# Nanobody variants against methylated-DNA--protein-cysteine methyltransferase

The nanobody covered a patch of methylated-DNA--protein-cysteine methyltransferase where a helix near the C-terminus lay beside several loops. The helix offered mostly nonpolar side chains, while the neighboring surface offered exposed backbone and acidic groups. All structures and binding effects described here were predicted by computation, and none was measured.

Target sequence: MNTYFSEMKSSLGNITLQANEQGLLGIWFETCTTKPLNLGQYDPSHPILSRAVNELNEYFSGLRTQFDLPLAATGTEFQHQVWRALVAIPYGETWTYQDLANEIGNPNAVRAVGLANGKNPLSIVVPCHRVIGKNGKLTGYAGGVERKQALLTLEAETLMKNVQ

Starting nanobody: ELQLVESGGGLVQAGGSLTVSCAASGFTFSSFNMGWSRQAPGKERELVAMITRRGYIAYADTVEGRFTISRDNAKNTLYLQMNSLKPEDTAMYYCVAIKPGNIRPFNYFDYYWGQGTQVTVSG

Structure prediction before any mutation:
Amino acid sequence: MNTYFSEMKSSLGNITLQANEQGLLGIWFETCTTKPLNLGQYDPSHPILSRAVNELNEYFSGLRTQFDLPLAATGTEFQHQVWRALVAIPYGETWTYQDLANEIGNPNAVRAVGLANGKNPLSIVVPCHRVIGKNGKLTGYAGGVERKQALLTLEAETLMKNVQ
Amino acid sequence: ELQLVESGGGLVQAGGSLTVSCAASGFTFSSFNMGWSRQAPGKERELVAMITRRGYIAYADTVEGRFTISRDNAKNTLYLQMNSLKPEDTAMYYCVAIKPGNIRPFNYFDYYWGQGTQVTVSG
């Protein structure tokens, strides 16, 4: 299946997006460890990529709290369980790694859940940045802990401004 | 039924410190994100601090480093410790309970407000 990519600017650095005809394969900040070397054909007019860029721009502007985008990322069945559960985390909310393990019905799998969370190829849209350690402690993030904090701050600030 | 009652406001000198608190009742306190909002005369409300139910804390830039939000789920109480107070911190301070919305496709946020407690910082 052919793959296409585009790029967008953000307040947290450039973002690379990749899709096929079925959906988004990845959304990566420029320093993400999960970004592949081969992205496919540059096509910013591709419908899935164009829609994703628009929705992400709305997100960074504080105008969008949920995404309506087709997702086609590859991974193990366990990774997909974790990534689907991540989508359950509401905007401006945080879960612990234990909460995430409980959500997938495997409460003993906290370390494995953390590894799958870190392998998330779809930054922001699959909200792995919303998973934190015990007592609110920020841990690893593929785009860097500083970006994780910035995303959480953006979401908190959006809630703070829309309290009416 | 859901009630948020703030206390601890008052007059304080610039550079001073003050702690306000919020007693909550009528809901499962530990299931809510909580925050402090303030409204100065002639200005719009702004949330200045938020703490999620799992303990992630965010501050507005104007108070970061000076204010500390905390919660005690056993006492159903939210706190805001305010240090290094400035005249521009003068405002009515409100406790806010924030119920996160359901996941996809719906993010619904219910905001519940207390009556407020006045903090006045004189120079």

Residues were numbered sequentially along each chain, without an antibody numbering scheme.

## 1. N33Y

N33Y, in CDR1, seemed to hurt predicted binding. Binder Asn33 had only grazed target Gly92 and Glu93. The tyrosine variant could not be placed reliably, so its contacts offered no explanation, and the starting nanobody remained the working design.

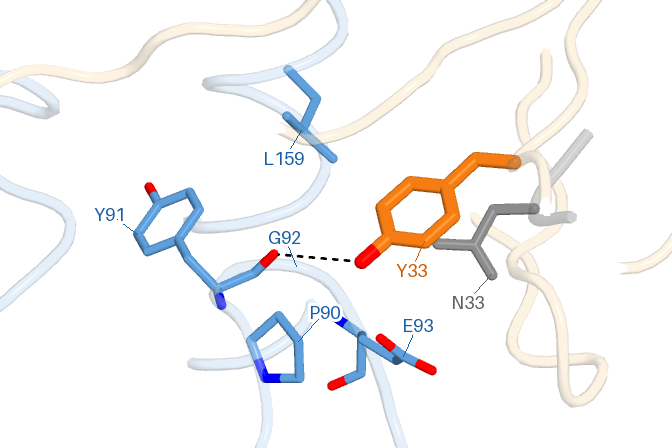
N33Y near target Gly92 and Glu93, with the old side chain gray, the new one orange and target residues blue. Here and below, any dashes link polar atoms that lie close in one sampled model; the description keeps to bonds found in a majority of the models.

## 2. F106R

On its own, F106R in CDR3 appeared to favor modelled binding strongly, and it entered the working design. The phenylalanine had brushed target Gln66, and the arginine was just as marginal against target Thr65. Elsewhere, binder Leu47, Met50 and Tyr56 gained packing against target Ala156, Met160 and Ile132, respectively, while binder Asn107 lost its packing against target Thr65. The local contacts did not explain so large a gain, which may have reflected a shift in the whole interface.

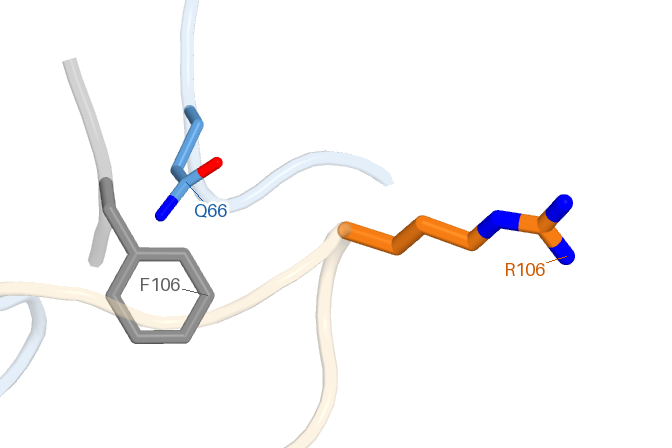
F106R near target Gln66, with the old binder overlaid on the new pose.

## 3. N33R+R53H+G55N

For N33R+R53H+G55N, the computed verdict was a large loss. In CDR1, Arg33 gained a hydrogen bond to the backbone of target Tyr91 and lay against target Gly92, Glu93 and Leu159. In CDR2, His53 made only faint contact where Arg53 had formed a salt bridge with target Glu93, and position 55 stayed peripheral. Losing the charge pair was a plausible cause, but the three mutations were not separated here.

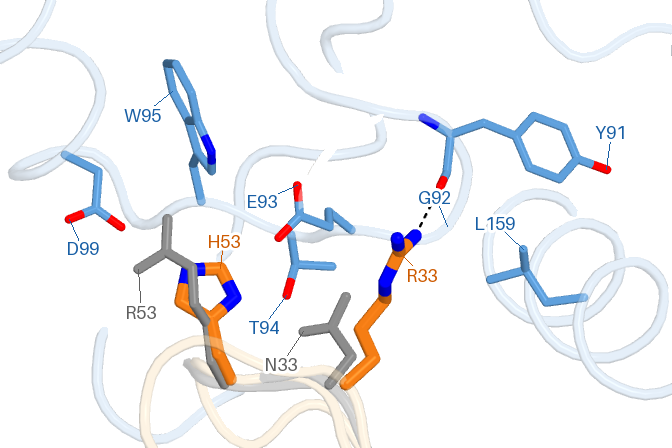
N33R and R53H near target Tyr91, Gly92, Glu93 and Leu159.

## 4. R53Y

R53Y, applied to the working design, yielded a much looser predicted binder. The salt bridge to target Glu93 again disappeared, and the tyrosine only skimmed target Glu93, Thr94 and Trp95. Binder Met50 also lost its packing against target Met160. A neutral ring was apparently a poor substitute for a flexible, positive side chain beside this acidic residue.

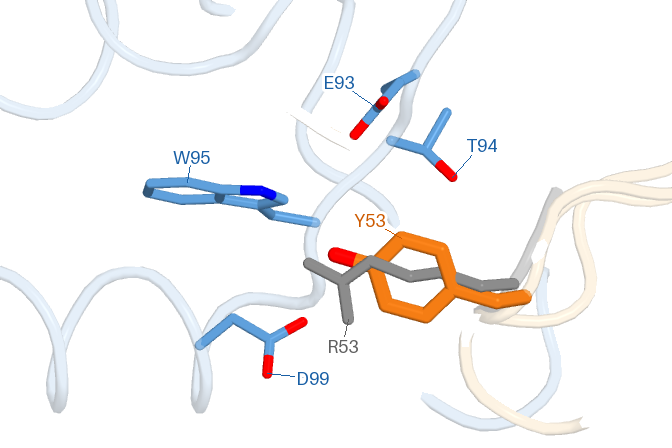
R53Y near target Glu93, Thr94, Trp95 and Asp99.

## 5. N102F

N102F seemed to help predicted binding and was carried forward. In CDR3, Asn102 had made no lasting contact, whereas the phenylalanine rested on target Val87 and Ala88, probably burying more nonpolar surface. Binder Asn33 also gained a hydrogen bond to the backbone of target Gly92, and binder Arg53 and Pro100 settled against target Glu93 and Pro90, respectively.

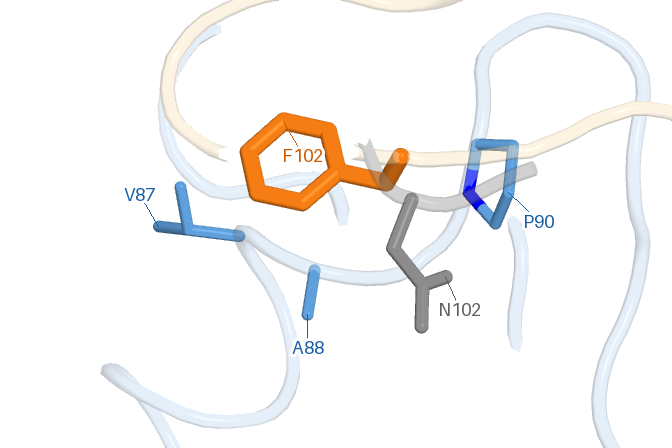
N102F near target Val87, Ala88 and Pro90.

## 6. M50V

Taken alone, M50V in CDR2 appeared to disfavor modelled binding strongly. The methionine had spanned Ala156 and Met160 on the target helix, but the shorter, branched valine reached only Ala156. Binder Leu47 and Ile98 lost helix contacts too, and binder Asn107 lost its hydrogen bond to the backbone of target Thr65. This suggested that the site needed reach as well as nonpolar character.

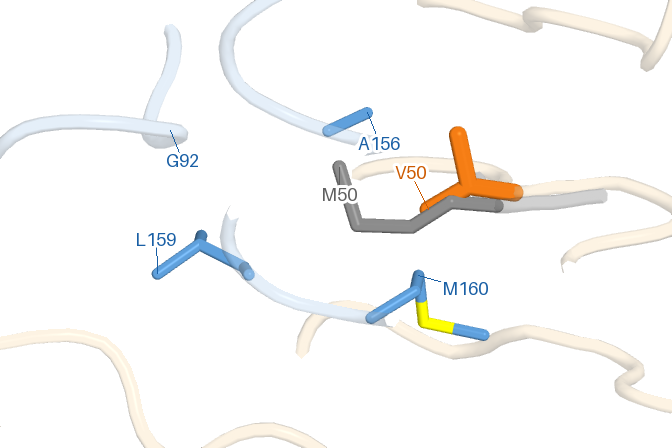
M50V near target Ala156, Leu159 and Met160.

## 7. R53N

The predicted verdict on R53N was a loss. Asparagine hydrogen-bonded to the backbone of target Thr94 but gave up the arginine's packing and salt bridge with target Glu93. Contacts along the target helix were also rearranged. As with histidine and tyrosine, the result was consistent with a need for positive charge at binder position 53.

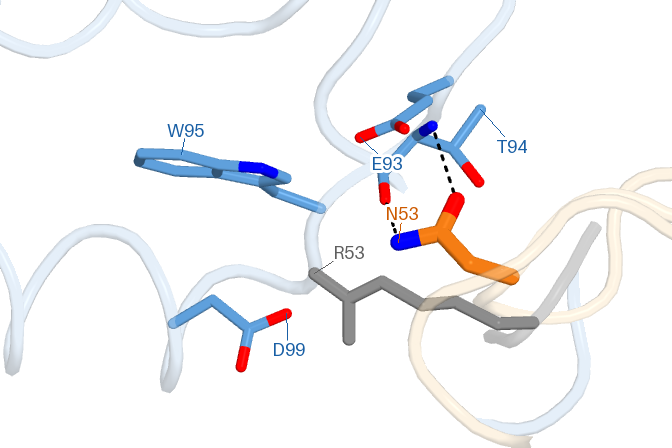
R53N near target Glu93, Thr94, Trp95 and Asp99.

## 8. T52Y+F102R+P105G

T52Y+F102R+P105G yielded a tighter predicted binder, and all three mutations joined the working design. In CDR2, Thr52 had touched and hydrogen-bonded to target Thr94. Tyr52 stretched from the target's loop at Gly92, Glu93 and Thr94 to its helix, where it met Leu152 and Ala156 and hydrogen-bonded to their backbone.

In CDR3, Arg102 lay against target Ala88 and Pro90, whereas the phenylalanine had covered Val87 and Ala88. The backbone of binder Gly105 formed a hydrogen bond to target Gln66, which the proline had scarcely reached. The tyrosine made the broadest new contacts, but this variant could not assign the gain to any one mutation.

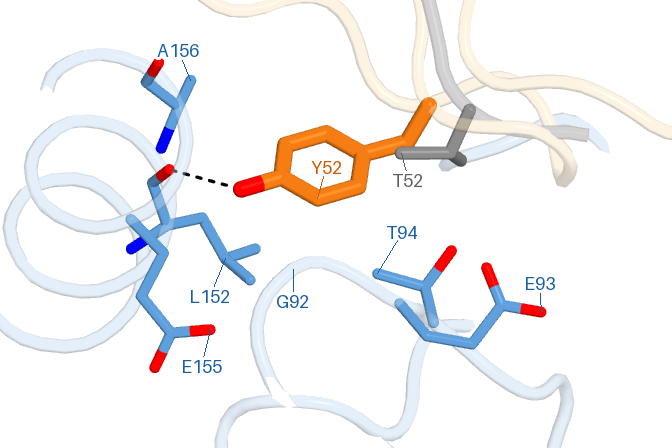
T52Y near target Gly92, Glu93, Thr94, Leu152 and Ala156.

## 9. A58V

A58V, in CDR2, seemed not to matter for predicted binding and was not kept. Valine made firmer contact with target Thr153, which alanine had only brushed. Binder Arg53 gained a hydrogen bond to the backbone of target Thr94, while binder Tyr52 lost packing against target Glu93, so the small changes may have cancelled.

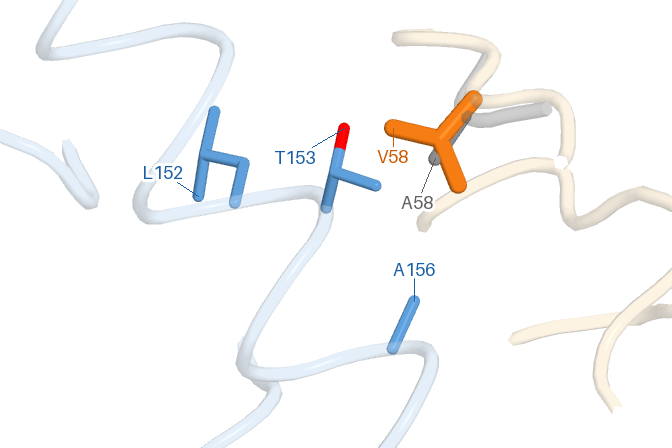
A58V near target Leu152, Thr153 and Ala156.

## 10. Y56F

By itself, Y56F in CDR2 appeared neutral for modelled binding, and the working design kept its tyrosine. Both rings lay against target Leu138 and Leu152, with phenylalanine exchanging a contact at target Gly136 for one at Gln149. The hydroxyl therefore seemed dispensable on this leucine-lined surface.

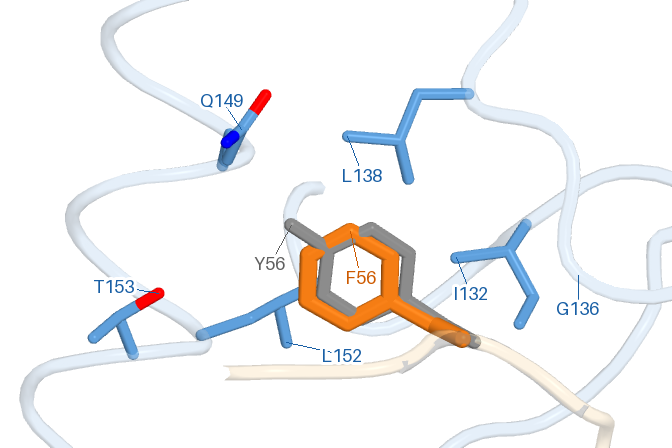
Y56F near target Gly136, Leu138, Gln149 and Leu152.

## 11. Y52I

Y52I came out as a predicted loss. Isoleucine stayed against target Glu93 and Thr94 but lost target Gly92, along with the tyrosine's packing and hydrogen bonds at target Leu152 and Ala156. A new salt bridge between binder Arg54 and target Glu93 did not make up the difference. The shorter side chain, with no hydroxyl, apparently could not connect loop and helix.

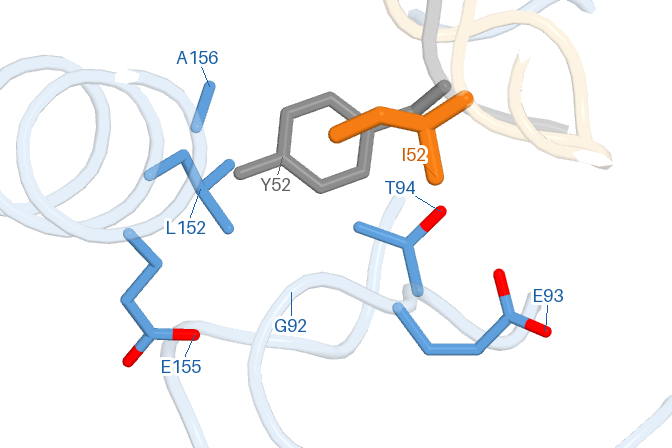
Y52I near target Glu93, Thr94, Leu152 and Ala156.

## 12. Y52P

Placed in the working design, Y52P gave a far looser predicted binder. Proline held none of the tyrosine's contacts steadily, and nearby binder Arg54 lost its packing against target Thr96 and Ile132. Besides emptying the space between the target's loop and helix, proline may have distorted the CDR2 backbone.

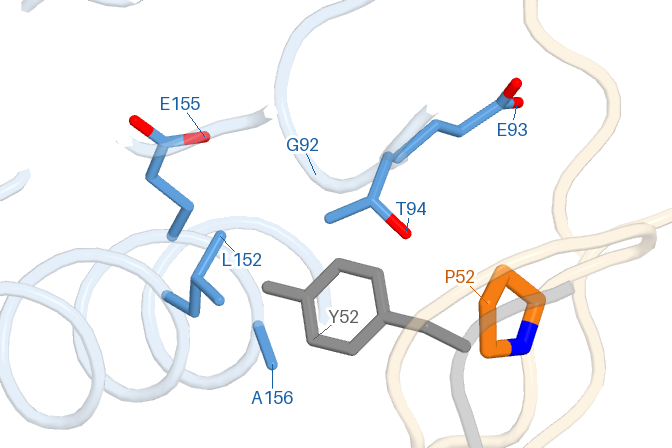
Y52P near target Gly92, Thr94, Leu152 and Ala156.

## 13. R102K

R102K seemed to make no difference to predicted binding, so the arginine stayed. Lysine preserved the contacts with target Ala88 and Pro90 and added a hydrogen bond to the backbone of target Val87. Both side chains have a long aliphatic stem and a positive tip, which probably made them interchangeable here.

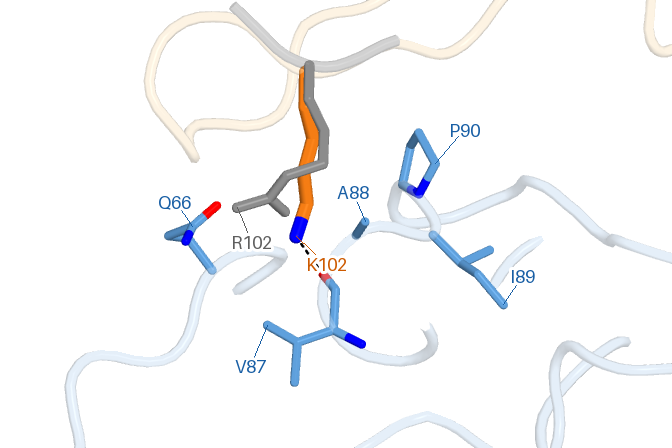
R102K near target Val87, Ala88 and Pro90.

## 14. R54T

In isolation, R54T in CDR2 appeared neutral for computed binding and was not adopted. Threonine gave up the salt bridge to target Asp99 but hydrogen-bonded to target Thr94. It retained contact with target Trp95 and Thr96, as well as the backbone-to-backbone hydrogen bond with target Gly136. Among other shifts, binder Arg53 picked up a salt bridge to target Asp99, which may have compensated.

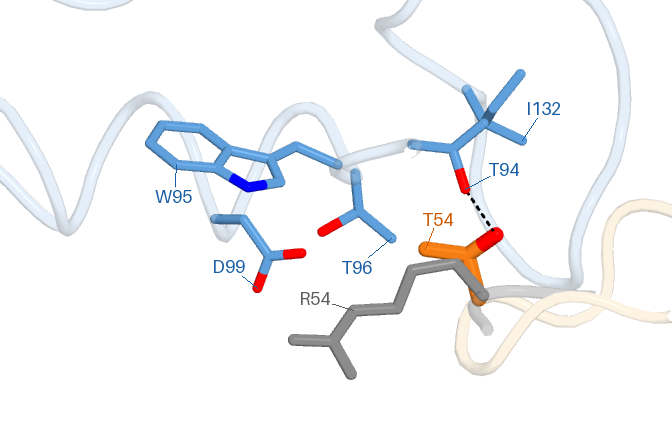
R54T near target Thr94, Trp95, Thr96 and Asp99.

## 15. N107D

The computed verdict on N107D, in CDR3, was neutral, and the asparagine was retained. Aspartate kept the hydrogen bond from its own backbone to target Gln66 and the one to the backbone of target Tyr91. It lost the asparagine's other hydrogen bonds, to target Thr65 and Gln66, and instead leaned on target Gln66 and Pro90. New hydrogen bonds from binder Arg53 and Arg102 to the target backbone may have helped balance the exchange.

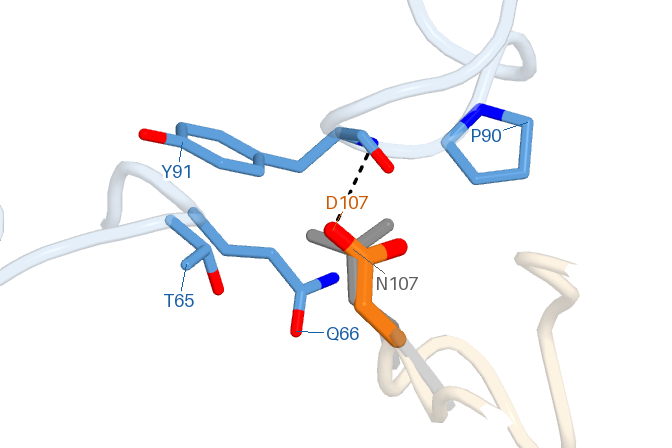
N107D near target Thr65, Gln66, Pro90 and Tyr91.

## 16. F109Y

F109Y, in CDR3, yielded a binder predicted to be equivalent to the working design, and it was not carried forward. Either ring sat against target Tyr91 and Leu159. The tyrosine lost packing with target Thr65 and gained a hydrogen bond to the backbone of target Tyr91, while binder Asn107 lost its own bond to that backbone. One polar contact seemed simply to have replaced another.

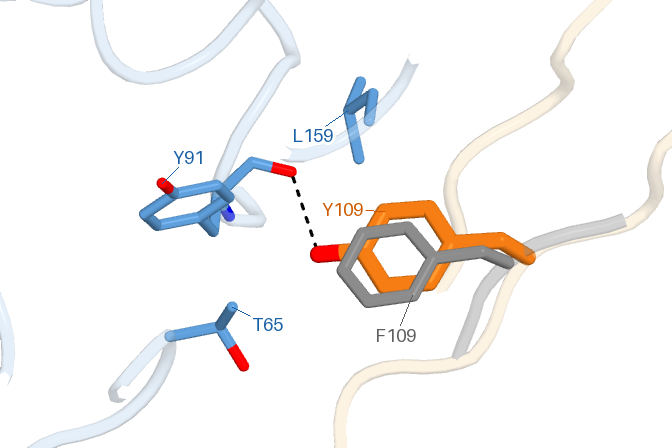
F109Y near target Thr65, Tyr91 and Leu159.

## The best design and what the predictions favored

Variant 8 was the best design overall, with predicted binding far better than that of the starting nanobody. Relative to the start, it carried T52Y+N102R+P105G+F106R.

Final sequence: ELQLVESGGGLVQAGGSLTVSCAASGFTFSSFNMGWSRQAPGKERELVAMIYRRGYIAYADTVEGRFTISRDNAKNTLYLQMNSLKPEDTAMYYCVAIKPGRIRGRNYFDYYWGQGTQVTVSG

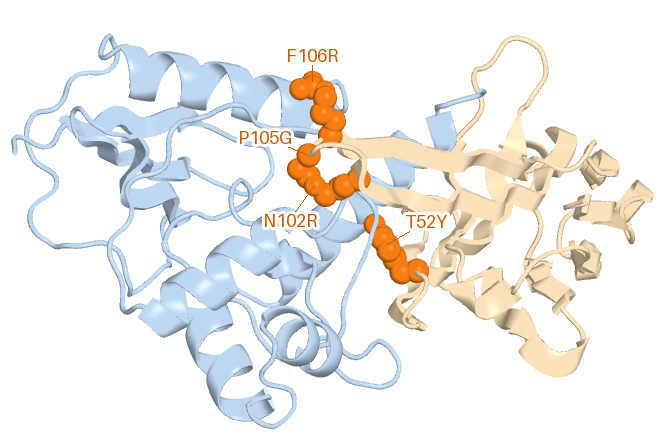
The whole final complex, with the target pale blue, the binder pale orange and side chains that differ from the start as orange spheres.

The predictions favored a CDR2 that held both the target's helix and its neighboring loop. That meant a long nonpolar side chain at binder position 50 against target Ala156 and Met160, a tyrosine at 52 reaching from the loop to the helix backbone, and an arginine at 53 paired with target Glu93. In CDR3, they strongly preferred arginine to phenylalanine at 106, for reasons the contacts left unclear, and favored a side chain at 102 long enough to reach target Ala88.

Other binder positions were more forgiving. Phenylalanine and tyrosine served about equally at 56 and 109, as did arginine and threonine at 54, alanine and valine at 58, arginine and lysine at 102, and asparagine and aspartate at 107. The predictions argued against shortening the binder's Met50, neutralizing Arg53, placing tyrosine at 33, or replacing Tyr52 with isoleucine or, especially, proline.